Researcher: The target is bacterial 2-C-methyl-D-erythritol 2,4-cyclodiphosphate synthase.

Target sequence: MRVGIGYDVHKLEAGRKLILGGVQIPYVKGLLGHSDADVLIHAVIDGILGAAGLGDIGTHFPDSEWIYKDIDSTVLLKKTMDLIKGKFSINNIDCIVVAQEPKISPYKDAIARNLSKVLNIGIDRVNIKAKTEEGLGFTGRKEGISAYAIVSLIEKCIDS

Starting minibinder sequence: VTVNELQEILYALARLLQIYEYKPYYTDEVQKKFDEVFSLIQEVQNAGLEDDEDAIEEIVEGVIAVFKLVKKTVKEERKKKGLHQ

Folding the sequences together gives this model.
């Protein structure tokens, strides 16, 4: 069994849609980035790659590549699953979303179900936690949202 | 009209107000009005009321209130600018 950690952060900007774990949350601000800026999916990708020993998200999906502009981050997640499918399967994923606003808790189940569907793993293998920053720092000042993911992988048997 | 379409209208207005020439009109009061309407949308969505006619009308009234506030804000800020010329 192998473990990886992922982290990502994006700035909030008015007039953008807020997408977390592939789920749109109604809010006047969304995350700024080259893709749809889904900070949670990016952290999960980063964690998968780390556990697989394949580096980080920037190595595989660099911002300089025009084909990734405005792309749905679930596409990037599916591509990441393709990179590991011959050697690894996901055991579990545990995540934290750090946002002062909007409230994330009402959307945790929808996020977990969407990630379970995209990853093709049981819903009991996906956990989403929501935290504020208690008004401290850039996340507490509502300037951005950060996400953490821990991913465990199981090596597939070659003879199986 | 759908809740998703009303959100798109709000996003378009919010994005317009981020343009350099219009950004001074994105005041704290305007931000609060946007927040109120998006909070209403969240409540409607979480209650499963996206197809409820009364809930949609309440959101429409909120959207109209945002536009009215922005229009008032533009008028007031232009009046201040004109008084200093």
């Amino acid at each position: 069994m192998r473990v990886g950690i992922g982290y990502d952060v994006h700035k909030l900007e008015a007039g953008r849609k807020l997408i977390l774990g592939g789920v749109q949350i109604p809010y006047v601000k969304g995350l700024l980035g080259h893709s749809d800026a889904d900070v949670l999916i990016h952290a999960v990708i980063d964690g998968i790659l780390g556990a697989a020993g394949l580096g980080d998200i920037g190595t595989h999906f660099p911002d300089s590549e025009w084909i990734y502009k405005d792309i749905d981050s679930t596409v990037l997640l599916k591509k990441t699953m393709d990179l590991i499918k011959g050697k690894f399967s996901i055991n579990n994923i545990d995540c934290i979303v750090v946002a002062q606003e909007p409230k994330i808790s009402p959307y945790k189940d929808a996020i977990a179900r969407n990630l379970s569907k995209v990853l093709n793993i049981g819903i009991d293998r996906v956990n989403i936690k929501a935290k504020t920053e208690e008004g401290l720092g850039f996340t507490g000042r509502k300037e951005g949202i950060s996400a953490y993911a821990i991913v465990s992988l199981i090596e597939k048997c070659i003879d199986s | 009209v759908t809740v998703n379409e009303l959100q798109e209208i709000l996003y378009a207005l919010a994005r317009l107000l981020q343009i350099y020439e219009y950004k001074p009109y994105y005041t704290d009061e305007v931000q609060k009005k946007f927040d109120e309407v998006f909070s209403l949308i969240q409540e409607v969505q979480n209650a499963g009321l996206e197809d409820d006619e009364d809930a949609i009308e309440e959101i429409v009234e909120g959207v109209i209130a945002v536009f009215k506030l922005v229009k008032k804000t533009v008028k007031e800020e232009r009046k201040k600018k004109g008084l200093h010329q």

Modeller: Every structure and outcome here is computed, and none comes from a measurement.

Researcher: What comes of leucine in place of Asn46, on the binder's third helix?

Modeller: Computed binding goes up sharply, and this design becomes the reference. Asn46 only grazes the target's helical Pro106 and Tyr107, whereas leucine settles against both, probably because their rings suit a nonpolar neighbour. Elsewhere, binder Ala14 gains contact with the target's own Ala14, and binder Gln7 leaves target Pro26.

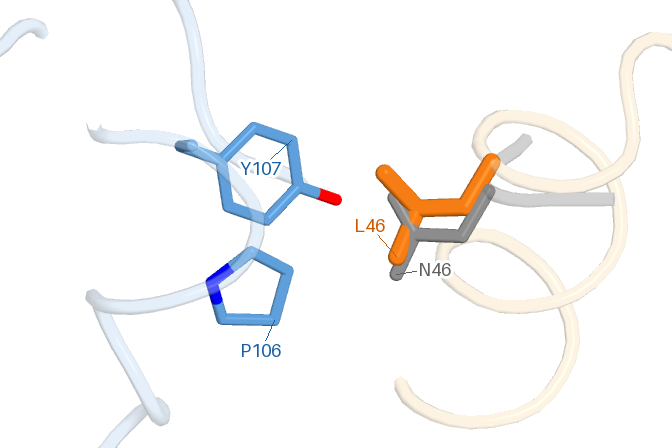
Leucine (orange) in place of Asn46 (gray), with target Pro106 and Tyr107 in blue. The close-ups each come from a single predicted structure, whose polar contacts are dashed; the description keeps to bonds found in a majority of the models.

Researcher: With Leu46 kept, what about leucine in place of Glu8, glutamine in place of Tyr11 and methionine in place of Gln45?

Modeller: That ranks far lower. In the reference's first helix, Glu8 forms a salt bridge with target Lys17, while Tyr11 lies against target Gly15, Arg16, Lys17 and Val28 and hydrogen-bonds to Gln24 and the Tyr27 backbone. On the third helix, Gln45 touches target Pro26 and hydrogen-bonds to Tyr107. The variant cannot be placed reliably, and no single replacement can be blamed.

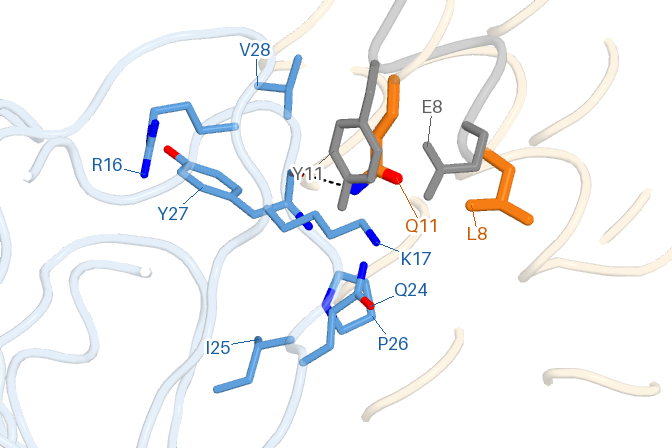
Glutamine in place of Tyr11 and leucine in place of Glu8, near target Arg16, Lys17, Gln24 and Tyr27.

Researcher: And arginine in place of Gln18, glutamate in place of Gln31 and methionine in place of Gln45?

Modeller: It underperforms in silico. Gln18 rests on target Ala14; arginine adds a hydrogen bond to that backbone and a salt bridge to target Glu13. Glu31 pairs with target Lys29, which glutamine hardly reaches. Met45, however, loses the bond to target Tyr107 and most contact with Pro26, which may outweigh the new charge pairs.

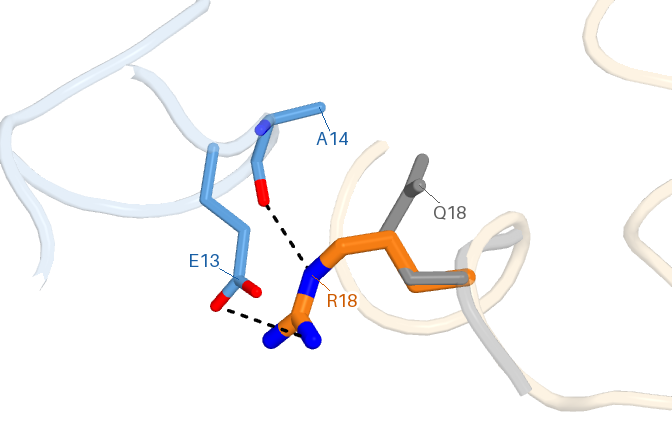
Arginine in place of Gln18, beside target Glu13 and Ala14.

Researcher: How does leucine in place of Gln42, on the third helix, fare alone?

Modeller: It is predicted to be very damaging. Gln42 lies against target Pro26 and hydrogen-bonds to its backbone. With leucine, no dependable binding arrangement emerges. A branched, nonpolar side chain may fit poorly beside that polar backbone.

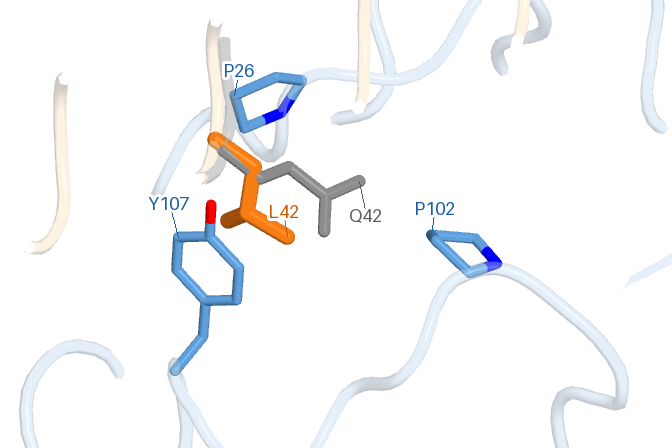
Leucine in place of Gln42, with target Pro26, Pro102 and Tyr107.

Researcher: What about arginine in place of Gln18, glutamate in place of Gln31 and glycine in place of Gln42?

Modeller: Computed binding is about level, so the reference stays. Arg18 and Glu31 again pair with target Glu13 and Lys29. Gly42 scarcely meets the target, and binder Gln45 loses its hold on target Pro26 and Tyr107. Gains and losses may cancel, and Gln42's backbone bond appears dispensable in this setting.

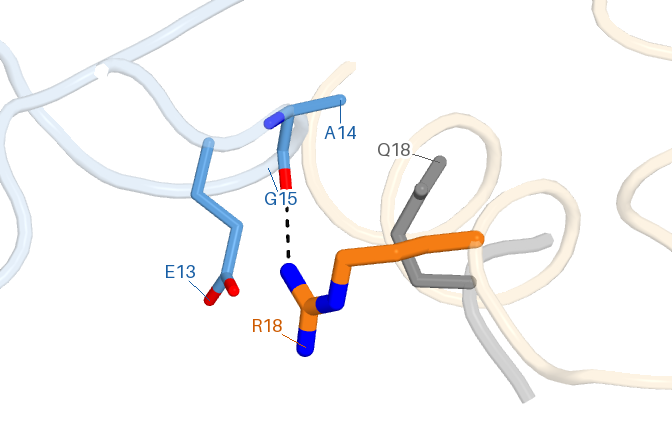
Arginine in place of Gln18, with target Glu13, Ala14 and Gly15.

Researcher: Take tyrosine in place of Phe38, methionine in place of Gln45 and phenylalanine in place of Leu46, all on the third helix.

Modeller: The predicted effect is strongly negative. Phe38 normally covers the target loop at Pro26, Tyr27 and Val28. An added hydroxyl might be hard to bury there, and a ring at binder position 46 might crowd target Pro106 and Tyr107. The variant's placement is uncertain, though, and Met45 could also contribute.

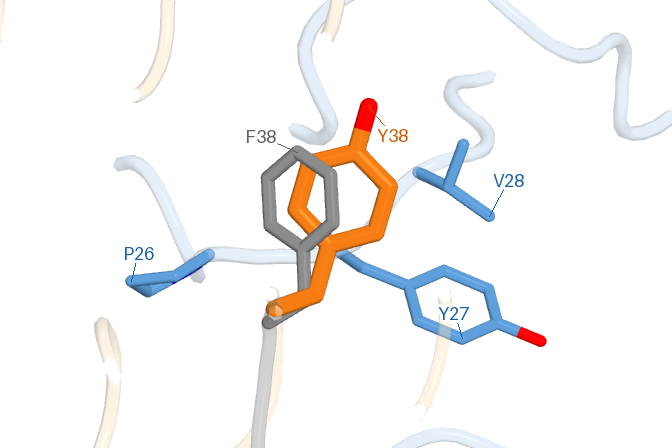
Tyrosine in place of Phe38, overlaid on the reference pose beside target Pro26, Tyr27 and Val28.

Researcher: What does leucine in place of Gln45 do by itself?

Modeller: Computed binding goes down steeply, leaving no trustworthy complex. Leucine cannot reproduce glutamine's hydrogen bond to target Tyr107, which suggests that nonpolar contact with Pro26 is a poor substitute for the amide.

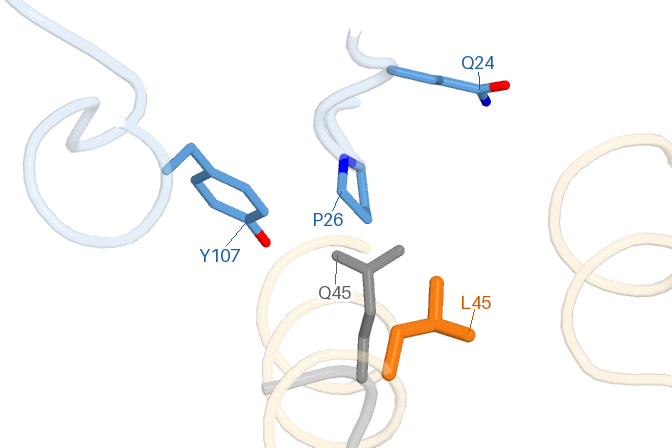
Leucine in place of Gln45, superimposed on the reference pose with target Gln24, Pro26 and Tyr107.

Researcher: And asparagine in place of Arg15, glutamine in place of Asp35 and lysine in place of Arg78?

Modeller: This design ranks much lower. On the first helix, Asn15 still touches target Gly15 but lacks arginine's hydrogen bond to its backbone, and the contact between the two chains' Ala14 residues disappears. Gln35 removes a negative charge near target Glu101 while making little contact. Position 78, on the binder's fourth helix, has no lasting contact either way. Losing Arg15 is the likeliest cause, although it is not isolated.

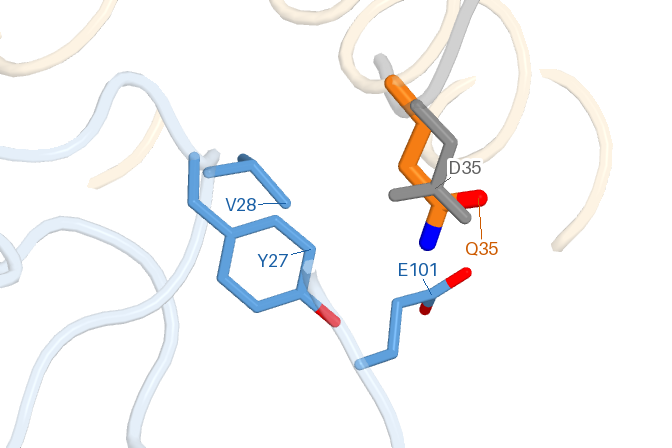
Glutamine in place of Asp35, near target Tyr27, Val28 and Glu101.

Researcher: How about isoleucine in place of Gln18, tyrosine in place of Phe38 and valine in place of Gln42?

Modeller: It underperforms badly in silico, and its position on the target is unresolved. The original residues meet target Ala14 and the stretch from Pro26 to Val28. Valine may share leucine's difficulty at binder position 42, and Tyr38 again appears in a poorly ranked design, but their effects cannot be separated.

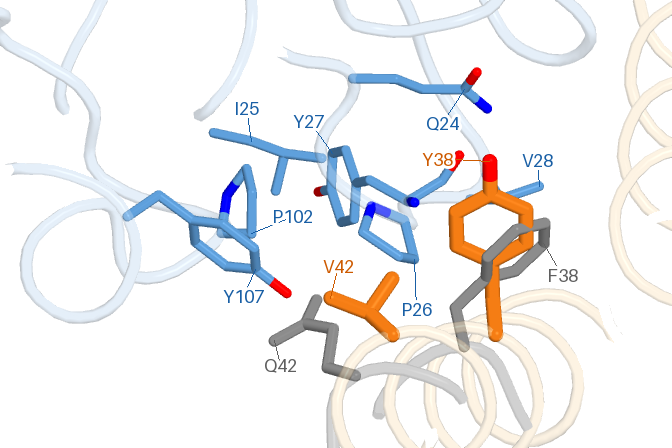
Tyrosine in place of Phe38 and valine in place of Gln42, laid onto the reference pose near target Pro26, Tyr27, Val28 and Tyr107.

Researcher: What happens with tryptophan in place of Gln45?

Modeller: The predicted effect is negative. Glutamine engages target Pro26 and Tyr107, whereas tryptophan keeps no consistent contact. Its large ring presumably cannot fit where the slender amide does.

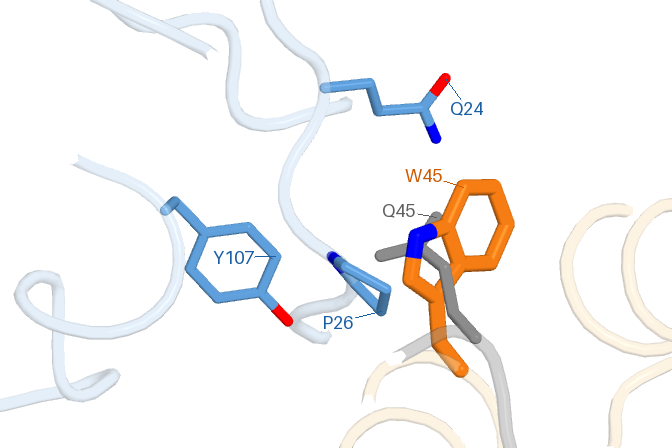
Tryptophan in place of Gln45, with target Gln24, Pro26 and Tyr107.

Researcher: Consider phenylalanine in place of Gln18, isoleucine in place of Gln31 and tryptophan in place of Leu46.

Modeller: Together they are predicted to be severely damaging, and no reliable pose is found. In the reference, Gln18 touches target Ala14, Gln31 skims Val28 and Lys29, and Leu46 sits against Pro106 and Tyr107. Tryptophan may be too bulky for that last patch, though either other replacement could matter.

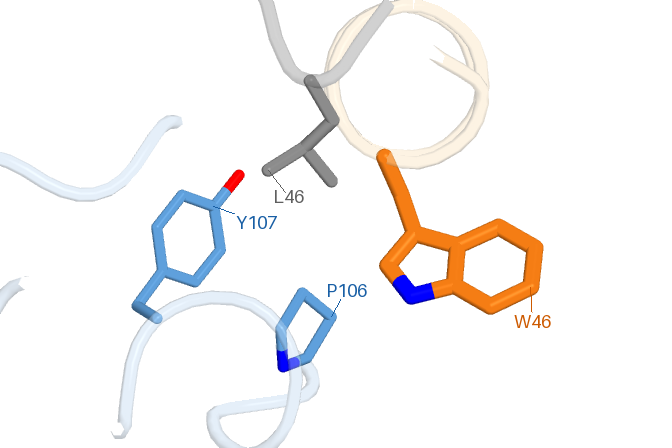
Tryptophan in place of Leu46, beside target Pro106 and Tyr107.

Researcher: And valine in place of the binder's Ala14, valine in place of Asp35 and phenylalanine in place of Leu46?

Modeller: Computed binding goes down a long way. Binder Ala14 already touches target Ala14, so valine may lack room, and Leu46 again gives way to an aromatic ring. Any relief from removing the charge near target Glu101 is insufficient. The modelled complex is too uncertain to say more.

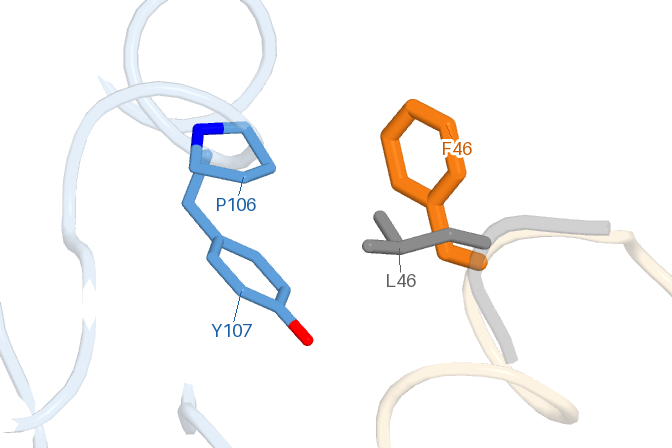
Phenylalanine in place of Leu46, overlaid on the reference pose with target Pro106 and Tyr107.

Researcher: What about just lysine in place of Leu46?

Modeller: That ranks far lower, with no settled placement. It puts a charge where leucine meets the rings of target Pro106 and Tyr107. Alongside the asparagine comparison, this suggests that the patch prefers a nonpolar partner.

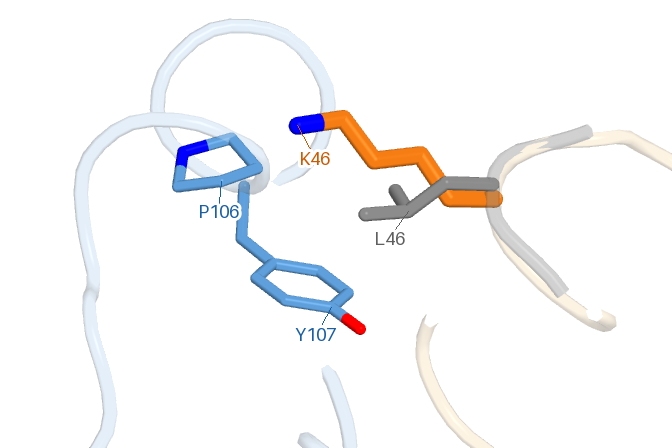
Lysine in place of Leu46, laid onto the reference pose beside target Pro106 and Tyr107.

Researcher: How does a design fare with proline in place of Tyr20, glutamate in place of Gln31 and serine in place of Gln42?

Modeller: It outperforms the reference in silico and takes over that role, with all three replacements kept. Glu31 turns a faint contact into a salt bridge with target Lys29. Ser42 stays against target Pro26 but hydrogen-bonds to Tyr107 instead of the Pro26 backbone. Neither residue at position 20, in the binder's second helix, holds onto the target. Binder Tyr11 and Ala14 lose their packing against target Val28 and Ala14, respectively. The new polar contacts plausibly explain the gain, but no one replacement can take the credit.

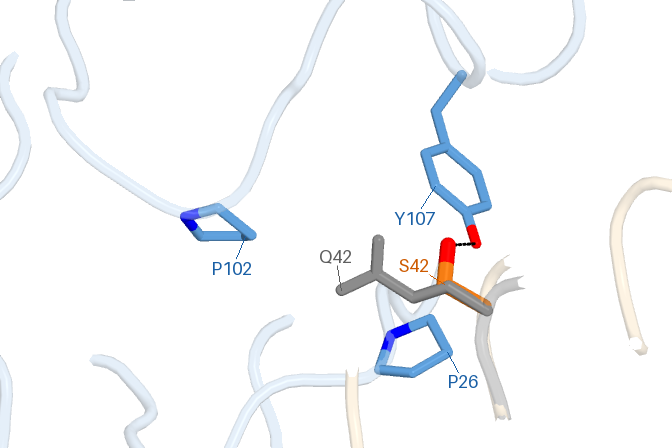
Serine in place of Gln42, with target Pro26, Pro102 and Tyr107.

Researcher: From there, what does threonine in place of Asp35 do, on the third helix?

Modeller: It is predicted to be advantageous, and this becomes the reference. Aspartate holds a negative charge close to target Glu101. Neutral threonine only brushes target Tyr27, Val28 and Glu101, so the benefit probably comes from relieving repulsion. The earlier glutamine and valine also remove that charge, but their accompanying replacements may mask any benefit.

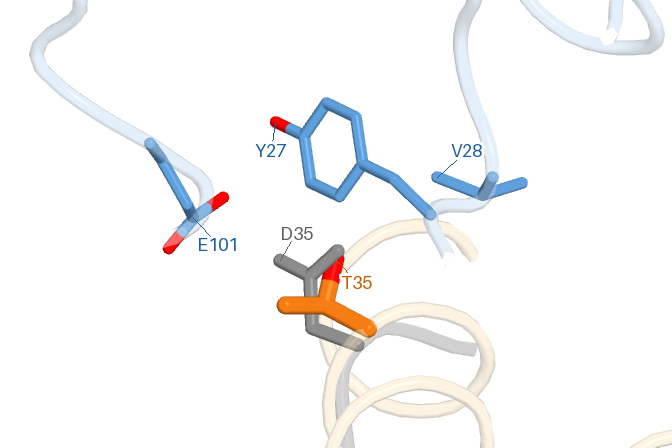
Threonine in place of Asp35, near target Tyr27, Val28 and Glu101.

Researcher: With Thr35 kept, what about glutamate in place of Tyr11?

Modeller: The design ranks lower. Glutamate gains a salt bridge with target Lys17 and a hydrogen bond to Gln24, but gives up tyrosine's packing along Gly15 to Lys17 and its bond to the Tyr27 backbone. Binder Gln7 regains target Pro26, while binder Glu8 loses its own bridge to Lys17. One charge pair thus replaces another, apparently without making up for the ring.

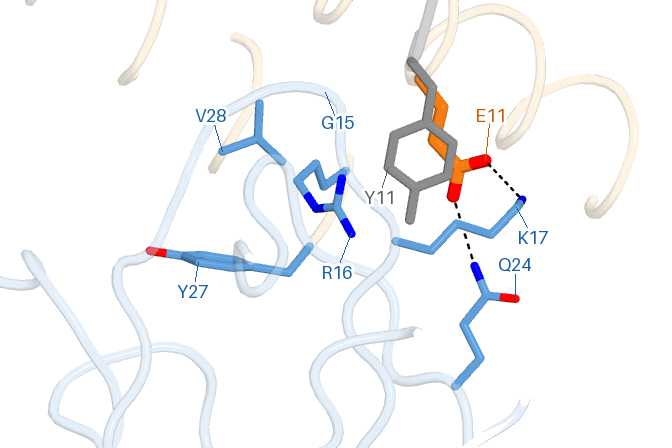
Glutamate in place of Tyr11, among target Gly15, Arg16, Lys17, Gln24 and Tyr27.

Researcher: And leucine in place of the binder's Ala14, asparagine in place of Phe38 and threonine in place of Ile41?

Modeller: The predicted effect is large and negative, and the binder's position is left in doubt. Phe38 and Ile41 both rest on target Pro26, with Phe38 also covering Tyr27 and Val28, so smaller polar residues probably strip away nonpolar contact. Leucine also adds bulk where alanine lightly meets target Ala14, Gly15 and Val28. Their separate shares are unknown.

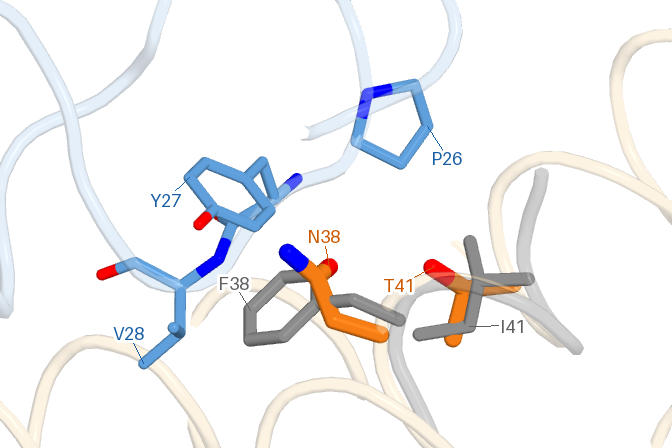
Asparagine in place of Phe38 and threonine in place of Ile41, superimposed on the reference pose with target Pro26, Tyr27 and Val28.

Researcher: Which design ranks highest overall?

Modeller: The one carrying Pro20, Glu31, Thr35, Ser42 and Leu46. It ranks far higher than the start, and its interface is predicted with confidence.

Its sequence is: VTVNELQEILYALARLLQIPEYKPYYTDEVEKKFTEVFSLISEVQLAGLEDDEDAIEEIVEGVIAVFKLVKKTVKEERKKKGLHQ

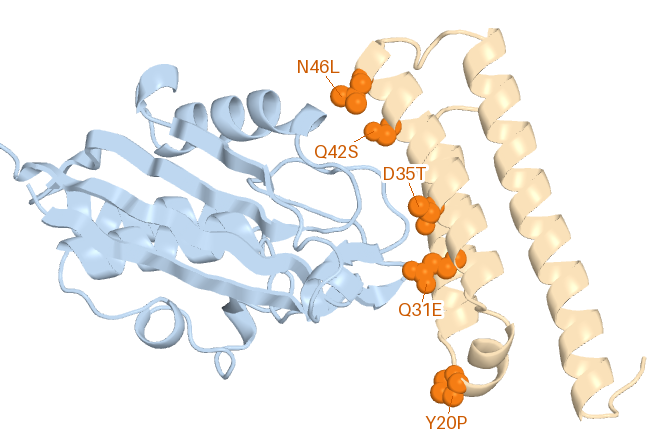
The whole final complex, with the target pale blue, the binder pale orange and side chains that differ from the start as orange spheres.

Researcher: What does this target want from a binder?

Modeller: Judging by single replacements, the predictions favor a medium-sized nonpolar residue, Leu46, against target Pro106 and Tyr107; an amide, Gln45, reaching Tyr107; an aromatic ring, Tyr11, along Gly15 to Lys17; and a neutral residue, Thr35, near Glu101.

With less direct support, they favor nonpolar Phe38 and Ile41 over target Pro26, small polar Ser42 beside it, acidic Glu8 and Glu31 opposite target Lys17 and Lys29, and Arg15 bonding to the target's Gly15 backbone. Binder Phe34 on target Val28, and binder Gln18 and Tyr26 on target Ala14, complete the modelled interface.

They disfavor lysine at binder position 46, leucine at 42, leucine or tryptophan at 45, and glutamate at 11. Aromatic residues at 46 and replacements of Phe38 also look risky, though these appear only alongside other changes.